# Tuning a minibinder against Priunavirus dUTP diphosphatase

The surface that this binder covered on Priunavirus dUTP diphosphatase was a patch of largely hydrophobic strands, bordered by loops and a short helix. The binder, a 91-residue miniprotein, lay across it with two helices and an N-terminal loop.

Target sequence: MRNSIHPVKVFAIRDEVRPVTGSADAAAIDLRVNLSEREPYMVLQPGESRLVGSGLHMEIPVGWCGIIIPRSGMGSKGLHIKNVTGLIDADYRGEIQLGLVNNGDEEIIIERFERVCQMVIVPHYPHVVEFVGSVDQLSETDRGTGGFGHSGKQ

Starting binder sequence: LSPPETAEEQLEQFEMAADIILDHFKSEKDEYGSLEALAKNYSQAFNIVVKMHYKSLMQIAKNNGDDLEEAKAEFEELLEEKTEELEKILQ

A model of the two together, with the target as the first chain:
Amino acid sequence: MRNSIHPVKVFAIRDEVRPVTGSADAAAIDLRVNLSEREPYMVLQPGESRLVGSGLHMEIPVGWCGIIIPRSGMGSKGLHIKNVTGLIDADYRGEIQLGLVNNGDEEIIIERFERVCQMVIVPHYPHVVEFVGSVDQLSETDRGTGGFGHSGKQ
Amino acid sequence: LSPPETAEEQLEQFEMAADIILDHFKSEKDEYGSLEALAKNYSQAFNIVVKMHYKSLMQIAKNNGDDLEEAKAEFEELLEEKTEELEKILQ
């Protein structure tokens, strides 16, 4: 059974980068390169990297994150994603950036608005640490004051 | 999804995340002619899921005062299970 829909709000800067809603089981969100009109394509030589915008802003539901993967066609040419740009947290509202790296042996040519990556949405609650100035900024619990008779395991 | 409060709840979220990646891989495998390139993409994604969920598990276990070696062993057992599943997909 396919995983249920996780409502992800998406804003596309322009129609050409809007993810295509395909089959009823589209499990991943298409990511395209939002090159300027002055740049109808880009070229990555072997070993070369470039940070390029997707033109998308997202709201991923709390408790989930996005994992960016090259599309299979681009991955087979050696396209990779830098670790820093491969994980999108639920609170990120900026333009999704694609850190593209050519780990292959031949140049990779990417047309303006070409689909190069996809995002898969998976469960993730990052453990957020908040340092407080005093103990009274912590909530109390019944057991925090030495509560008696709770849980009853004895 | 609720925030996990125990190591067990964190392990359940890791299992769900791993299954989402593996199910997506299975669906693309049927449409893709070369498994080598596809395997690289999905191994990268799987490793990201493993790394971030292990980090979360160890932090929860530490915060709760759990036996850290036991938490690690439980994660490694589930990881081995999902790794075997990934390897079967690559067959």
């Amino acid at each position: 059974m396919r995983n249920s829909i996780h409502p992800v709000k998406v804003f596309a800067i322009r129609d050409e980068v809007r993810p295509v809603t395909g089959s009823a089981d589209a499990a991943a969100i298409d990511l395209r390169v939002n090159l300027s009109e002055r740049e109808p394509y880009m070229v990555l030589q072997p070993g070369e990297s470039r940070l390029v915008g997707s033109g998308l802003h997202m709201e991923i539901p709390v408790g989930w994150c996005g994992i960016i993967i090259p599309r299979s066609g681009m991955g087979s040419k050696g396209l990779h994603i830098k670790n820093v740009t491969g994980l999108i947290d639920a609170d990120y509202r900026g333009e999704i950036q694609l850190g593209l790296v050519n780990n292959g042996d031949e140049e990779i040519i990417i047309e303006r608005f070409e689909r190069v990556c996809q995002m898969v949405i998976v469960p993730h609650y990052p453990h957020v640490v908040e340092f407080v100035g005093s103990v009274d900024q912590l909530s109390e619990t019944d057991r925090g004051t030495g509560g008696f008779g709770h849980s009853g395991k004895q | 999804l609720s925030p996990p409060e125990t190591a067990e709840e964190q392990l359940e979220q890791f299992e769900m995340a791993a299954d989402i990646i593996l199910d997506h891989f299975k669906s693309e495998k049927d449409e893709y002619g070369s498994l080598e390139a596809l395997a690289k993409n999905y191994s990268q994604a799987f490793n990201i899921v493993v790394k971030m969920h292990y980090k979360s598990l160890m932090q929860i276990a530490k915060n709760n005062g759990d036996d850290l070696e036991e938490a690690k062993a439980e994660f490694e057992e589930l990881l081995e299970e999902k790794t075997e599943e990934l390897e079967k997909i690559l067959q």

The target's I67, V120, V122 and P123 formed the nonpolar center of the site. Its P70, S72 and Q118 offered polar groups on one side, while H124, Y125 and H127 lined the other. All structures here were computed, and every effect on binding is a prediction drawn from them rather than a measurement. Each mutant was built on the current lead, initially the starting binder, and compared with it.

## The two helices

The first mutant was I20L/H53L. I20, in helix 1, rested against target N3, V122 and P123, while H53, in helix 2, hydrogen-bonded to the backbone of target P123. In silico, the pair lowered affinity sharply and was discarded. No reliable binding mode emerged, so new contacts could not be read. Leucine cannot replace histidine's hydrogen bond and branches differently from isoleucine, so either change could have been responsible.

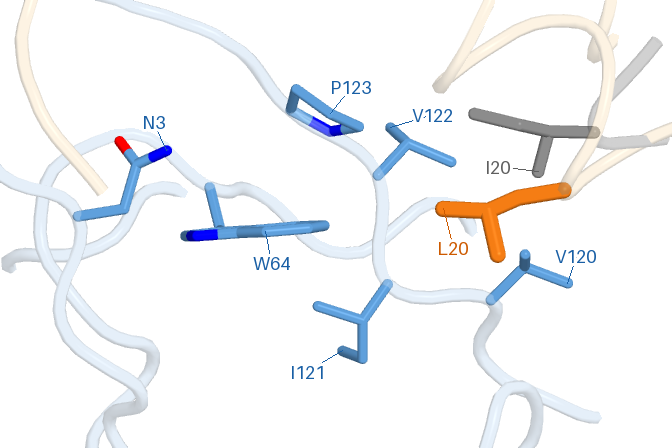
I20L near target N3, V122 and P123, with the old side chain gray, the new one orange and target residues blue. Only one of the repeated predictions is pictured each time, with dashes for its possible hydrogen bonds; the text goes by what most predictions agree on, which may be fewer bonds.

Y42F removed the hydroxyl from a helix 2 tyrosine that only grazed target I69 and Q118. The model suggested a more potent binder, and this mutant became the current lead. F42 itself made no consistent target contact in this model. However, binder Y32 gained a hydrogen bond to the target's P70 backbone and a contact with G75, and binder N41 bonded to the target's L79 backbone, while binder A37 left target S76. Losing the hydroxyl may have let these neighbors settle more favorably.

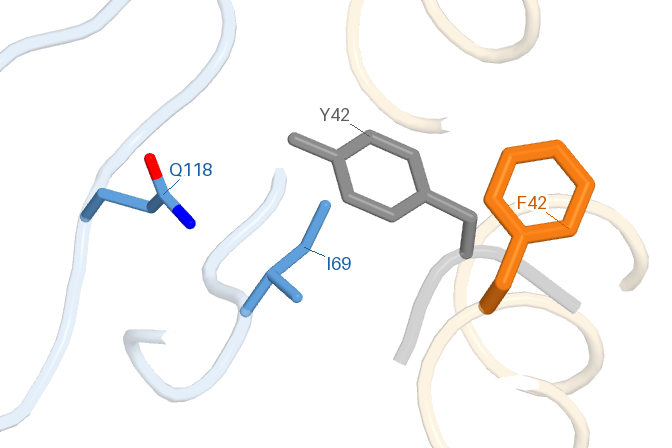
Y42F beside target I69 and Q118.

I20V shortened the helix 1 side chain that lay on target V122 and P123. Predicted binding went down, and isoleucine stayed. Valine kept V122 but no longer reached P123, so it probably covered this nonpolar patch less completely.

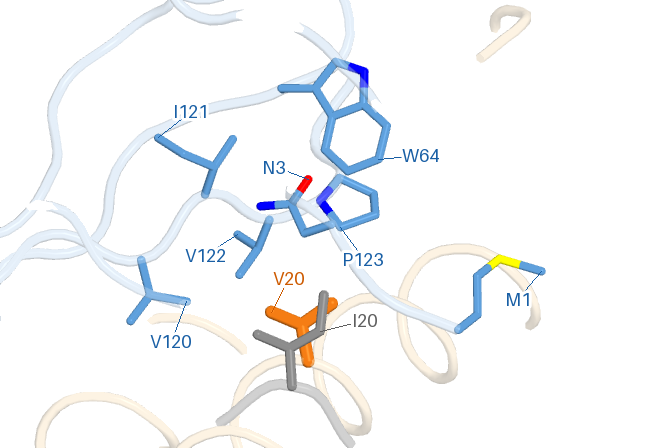
I20V with target V120, I121, V122 and P123.

## The N-terminal loop and the nearby helix faces

P3F/P4W put aromatic rings in place of two loop prolines that leaned on target Y125. According to the structural model, binding was essentially unaffected, and the prolines were kept. F3 met target R2, and W4 touched R2, N3 and Y125. Meanwhile, binder L1 lost its contacts with target W64 and P123 and its backbone hydrogen bond to Y125. The loop appeared to have traded one grip for another.

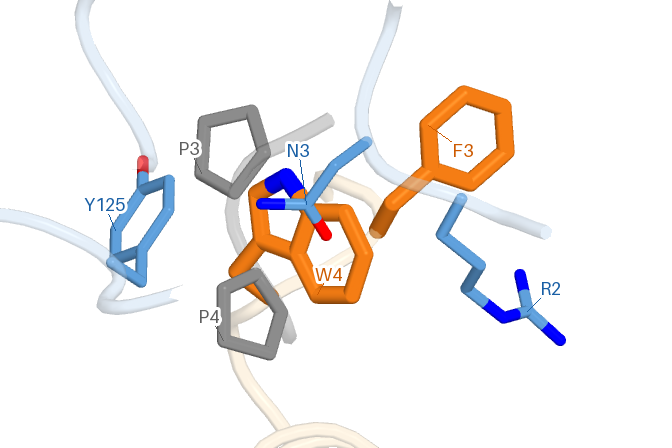
P3F and P4W near target R2, N3 and Y125.

A17V/Q59H changed a helix 1 alanine that sat against target V122 and P123, and a helix 2 glutamine that lay on target H127. In silico, affinity fell steeply, and the pair was dropped. The model could not place this binder with any certainty. A branched valine may have crowded a spot suited to alanine, although Q59H could also have contributed.

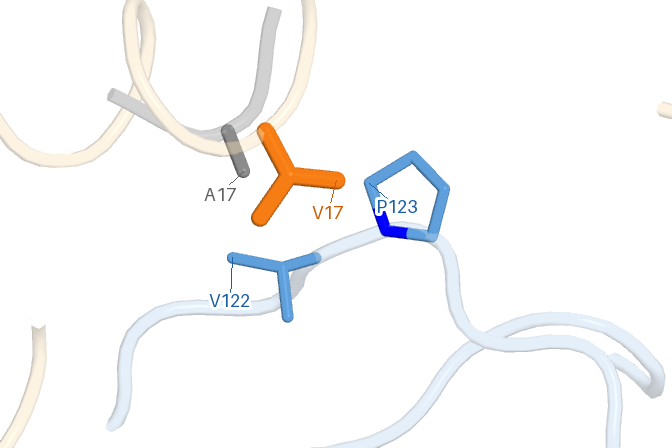
A17V facing target V122 and P123.

P3E/M52I replaced a loop proline touching target Y125 and a helix 2 methionine touching target C65, L87 and H124. The binder was predicted to be more potent, and both changes entered the current lead. E3 still lay on Y125, while I52 kept L87 and H124 but gave up C65. The less flexible isoleucine might have fitted there at a smaller entropic cost, but this mutant alone could not separate the two changes.

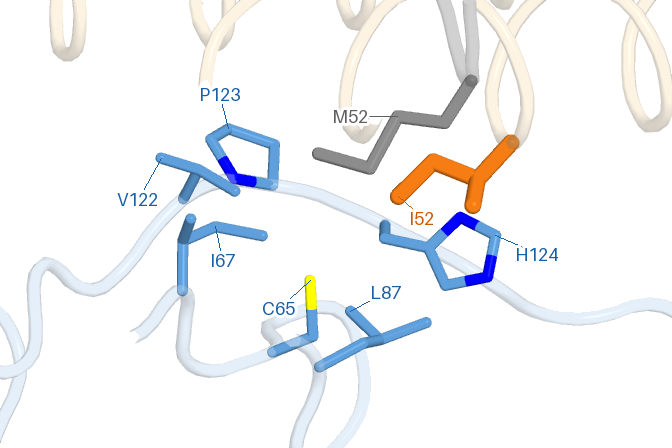
M52I among target C65, I67, L87 and H124.

## Helix 2 and the loop leading into it

S34L altered a serine in the loop between the helices that just brushed target S76. Computed binding went down, so serine remained. Leucine found no lasting partner on the target. Binder E28 gained a hydrogen bond to target S72, but binder I48 lost target G86 and L87, and binder V49 lost target I67. The loop change seemed to have shifted helix 2 off its hydrophobic footing.

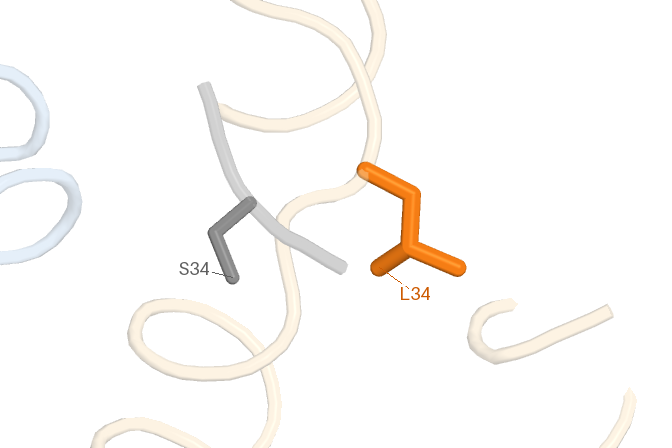
S34L, with the old binder laid onto the new pose and no target residue close enough to draw.

V49I/I52F enlarged two helix 2 residues, V49 on target I67 and I52 on target L87 and H124. According to the structural model, the pair decreased binding, and it was not adopted. Both new side chains kept those partners. Elsewhere, binder I20 lost target P123, and binder N41 and Q44 lost hydrogen bonds to the target's L79 backbone and N83, respectively. Extra bulk at one or both positions may have propped the helix away.

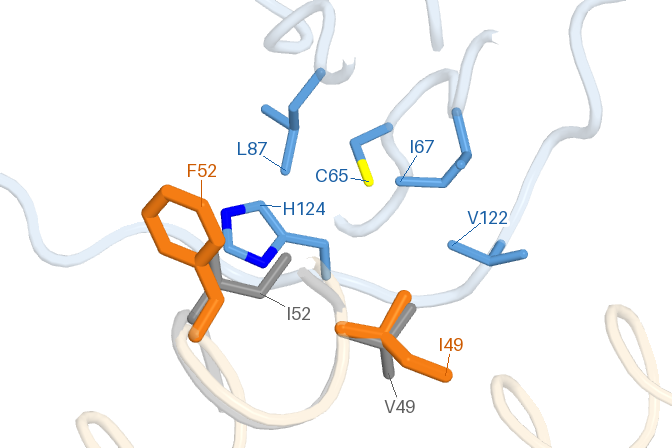
V49I and I52F with target I67, L87 and H124.

K62A trimmed a helix 2 lysine that had no persistent contact with the target. In silico, affinity was about the same, and K62 was retained. Alanine did not engage the target either, as suited a position outside the interface, and a new contact between binder H53 and target H124 brought no evident benefit.

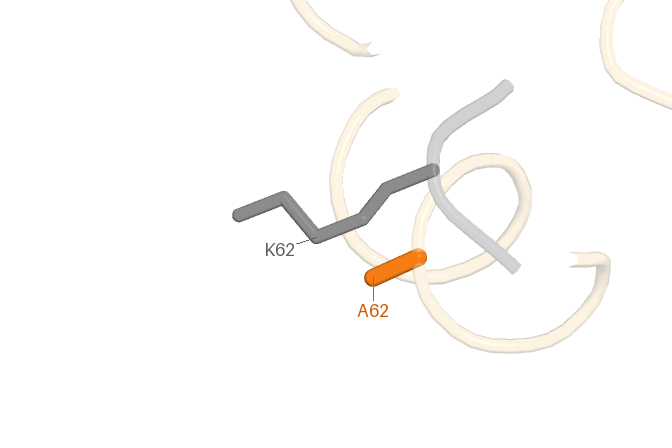
K62A, with no target residue close enough to draw.

## The N-terminus and helix 1

E3R reversed the charge of the loop residue lying on target Y125. The modeled binder was about equally potent, so E3 stayed. Arginine kept the Y125 contact and added a hydrogen bond to the target's P126 backbone. At a presumably solvent-exposed edge, such a bond may be worth little more than the bonds to water it replaces.

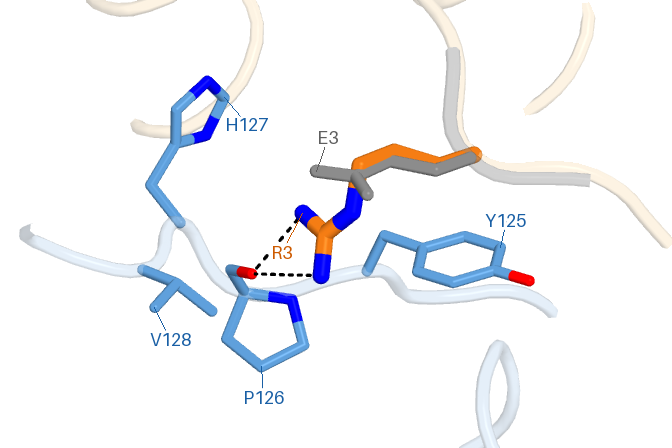
E3R beside target Y125, P126 and H127.

F25M exchanged a helix 1 phenylalanine, which had no regular contact with the target, for a flexible methionine. Predicted binding went up, and the change joined the current lead. M25 also stayed clear of the target, but binder S56 gained a hydrogen bond to the target's Y125 backbone. Repacking within the binder could have adjusted the helices, although the contacts did not establish a cause.

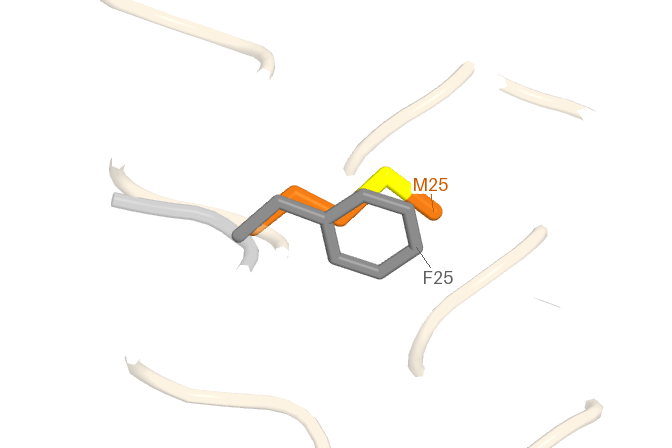
F25M, with no target residue near enough to be shown.

S2K lengthened a loop serine that only skimmed target Y125. According to the structural model, binding was unaffected, and the change was set aside. Lysine made the same marginal contact, apparently finding no use for its charge.

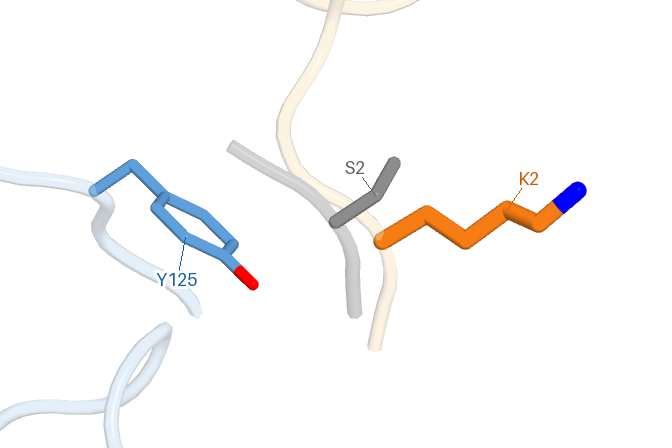
S2K next to target Y125.

H24V/Q59S changed a helix 1 histidine that touched target V120 and hydrogen-bonded to target Q118, along with the helix 2 glutamine on target H127. In silico, affinity hardly moved, and neither change was kept. V24 held V120 but lost Q118, S59 still touched H127, and binder I20 slipped off target P123. New hydrogen bonds from binder E28 and E31 to target S72 may have compensated.

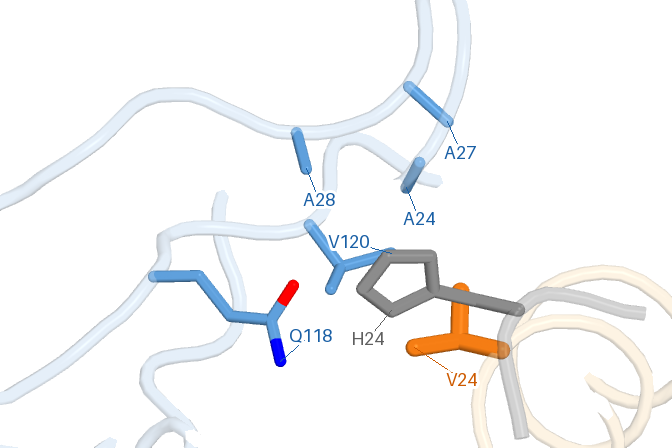
H24V near target Q118 and V120.

E28D/E31G shortened two helix 1 glutamates, of which E28 hydrogen-bonded to target Q118 and E31 lightly touched target S72. The model indicated a less potent binder, so both glutamates remained. D28 preserved the bond to Q118, and G31 lay marginally against target S72 and S76. The contacts therefore did not explain the loss, though glycine and aspartate both favor helices less than glutamate does.

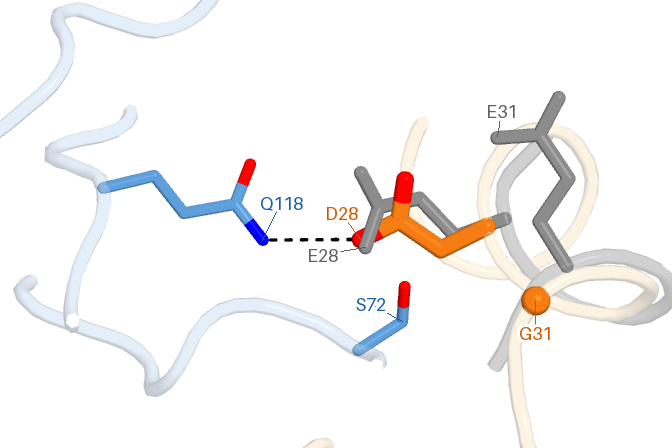
E28D and E31G with target S72 and Q118.

## The hydrophobic center and the Y125 edge

V49Y placed a large ring where the helix 2 valine rested on target I67. Predicted binding went down drastically, and valine was kept. Tyrosine reached target I67, V122 and P123 and even hydrogen-bonded to the P123 backbone, while binder A17 gained contact with P123. Yet binder I21 lost target I67 and V120, and binder I48 lost target G86. The ring probably acted as a wedge, making its own contacts at its neighbors' expense.

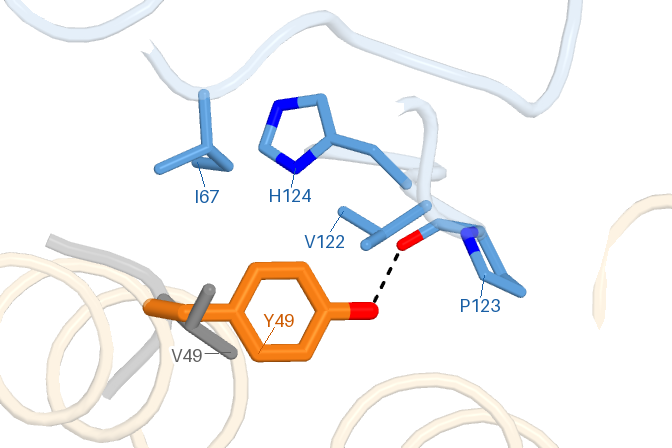
V49Y among target I67, V122, P123 and H124.

S2N put an amide on the loop position that glanced off target Y125. According to the structural model, binding was unchanged, and S2 remained. Asparagine, like lysine, scarcely met Y125, suggesting that this position contributed little.

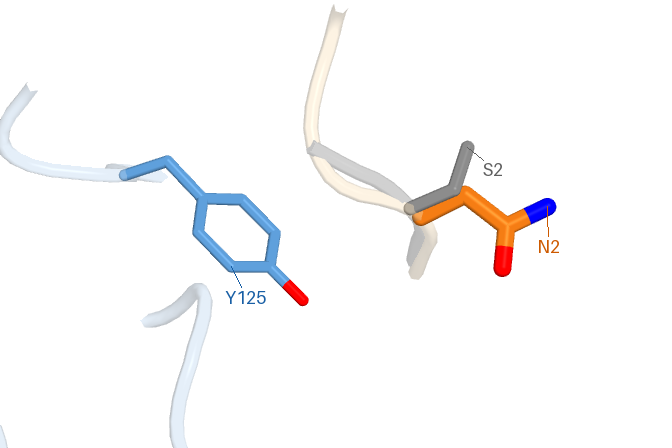
S2N beside target Y125.

E3P/Q13L restored the loop proline on target Y125 and changed a helix 1 glutamine at the fringe of target P123, H124 and Y125. In silico, affinity was not appreciably altered, and the current lead stood. P3 rested on Y125 as glutamate had, while L13 only brushed P123 and Y125, probably too lightly for its hydrophobicity to matter.

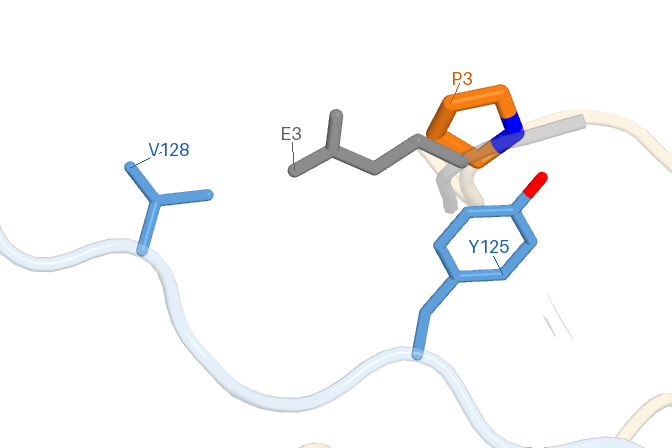
E3P near target Y125 and V128.

S2K/E3P combined two loop changes, at a serine grazing target Y125 and a glutamate lying against it. The binder was predicted to be about equally potent, and the pair was not adopted. Both positions kept their relationship to Y125, though binder I20 lost target P123, so that contact alone was not decisive. Since S2K had been neutral by itself, restoring proline seemed to cost nothing, which pointed to M52I as the likely source of the earlier P3E/M52I gain.

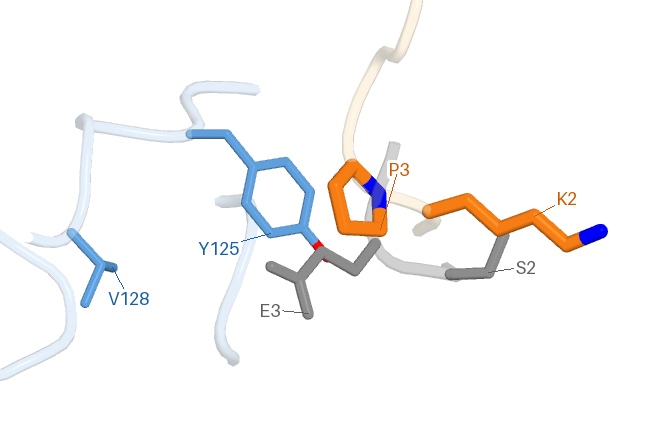
S2K and E3P with target Y125 and V128.

## What this target wants from a binder

The best design overall carried P3E, F25M, Y42F and M52I, and was predicted to bind far better than the starting binder. Its interface was modeled with confidence, and in that model binder F42 rested against target I69.

Final binder sequence: LSEPETAEEQLEQFEMAADIILDHMKSEKDEYGSLEALAKNFSQAFNIVVKIHYKSLMQIAKNNGDDLEEAKAEFEELLEEKTEELEKILQ

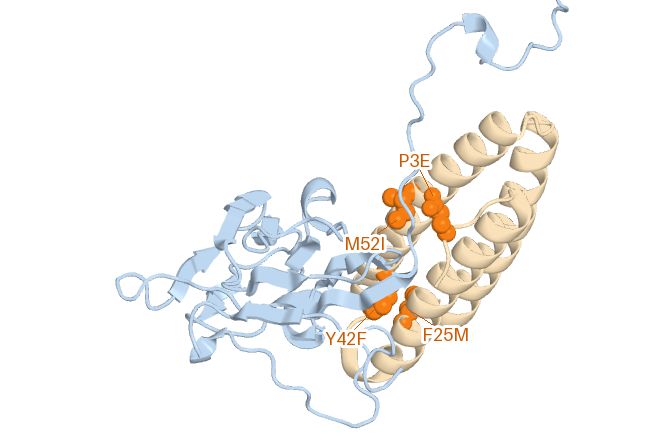
The final complex, with the target pale blue, the binder pale orange and side chains that differ from the start as orange spheres.

The predictions favored closely fitted aliphatic side chains over the target's hydrophobic center. Binder A17, I20 and I21 covered the target's V120 to P123 stretch, V49 sat on target I67, and I48 and I52 met target L87. Isoleucine was preferred to valine at binder position 20, and valine to tyrosine at 49. Mutants that enlarged 17 or 52 also fared worse, though only paired changes tested them.

Around that center, the favored design used polar side chains to reach the target's backbone: binder Y32 to P70, N41 to L79, Q44 to I81, H53 to P123 and S56 to Y125. Binder H24 and E28 bonded to target Q118, although H24 appeared replaceable. Binder L1 held the loop against target W64 and Y125, while positions 2, 3 and 62 tolerated the changes tried. With little direct contact, phenylalanine at 42 and methionine at 25 were favored, perhaps through how they seated the helices.

The predictions argued against extra bulk in the center, leucine at binder position 34, and the paired changes I20L/H53L and E28D/E31G. Added contacts brought no predicted gain when they displaced existing ones.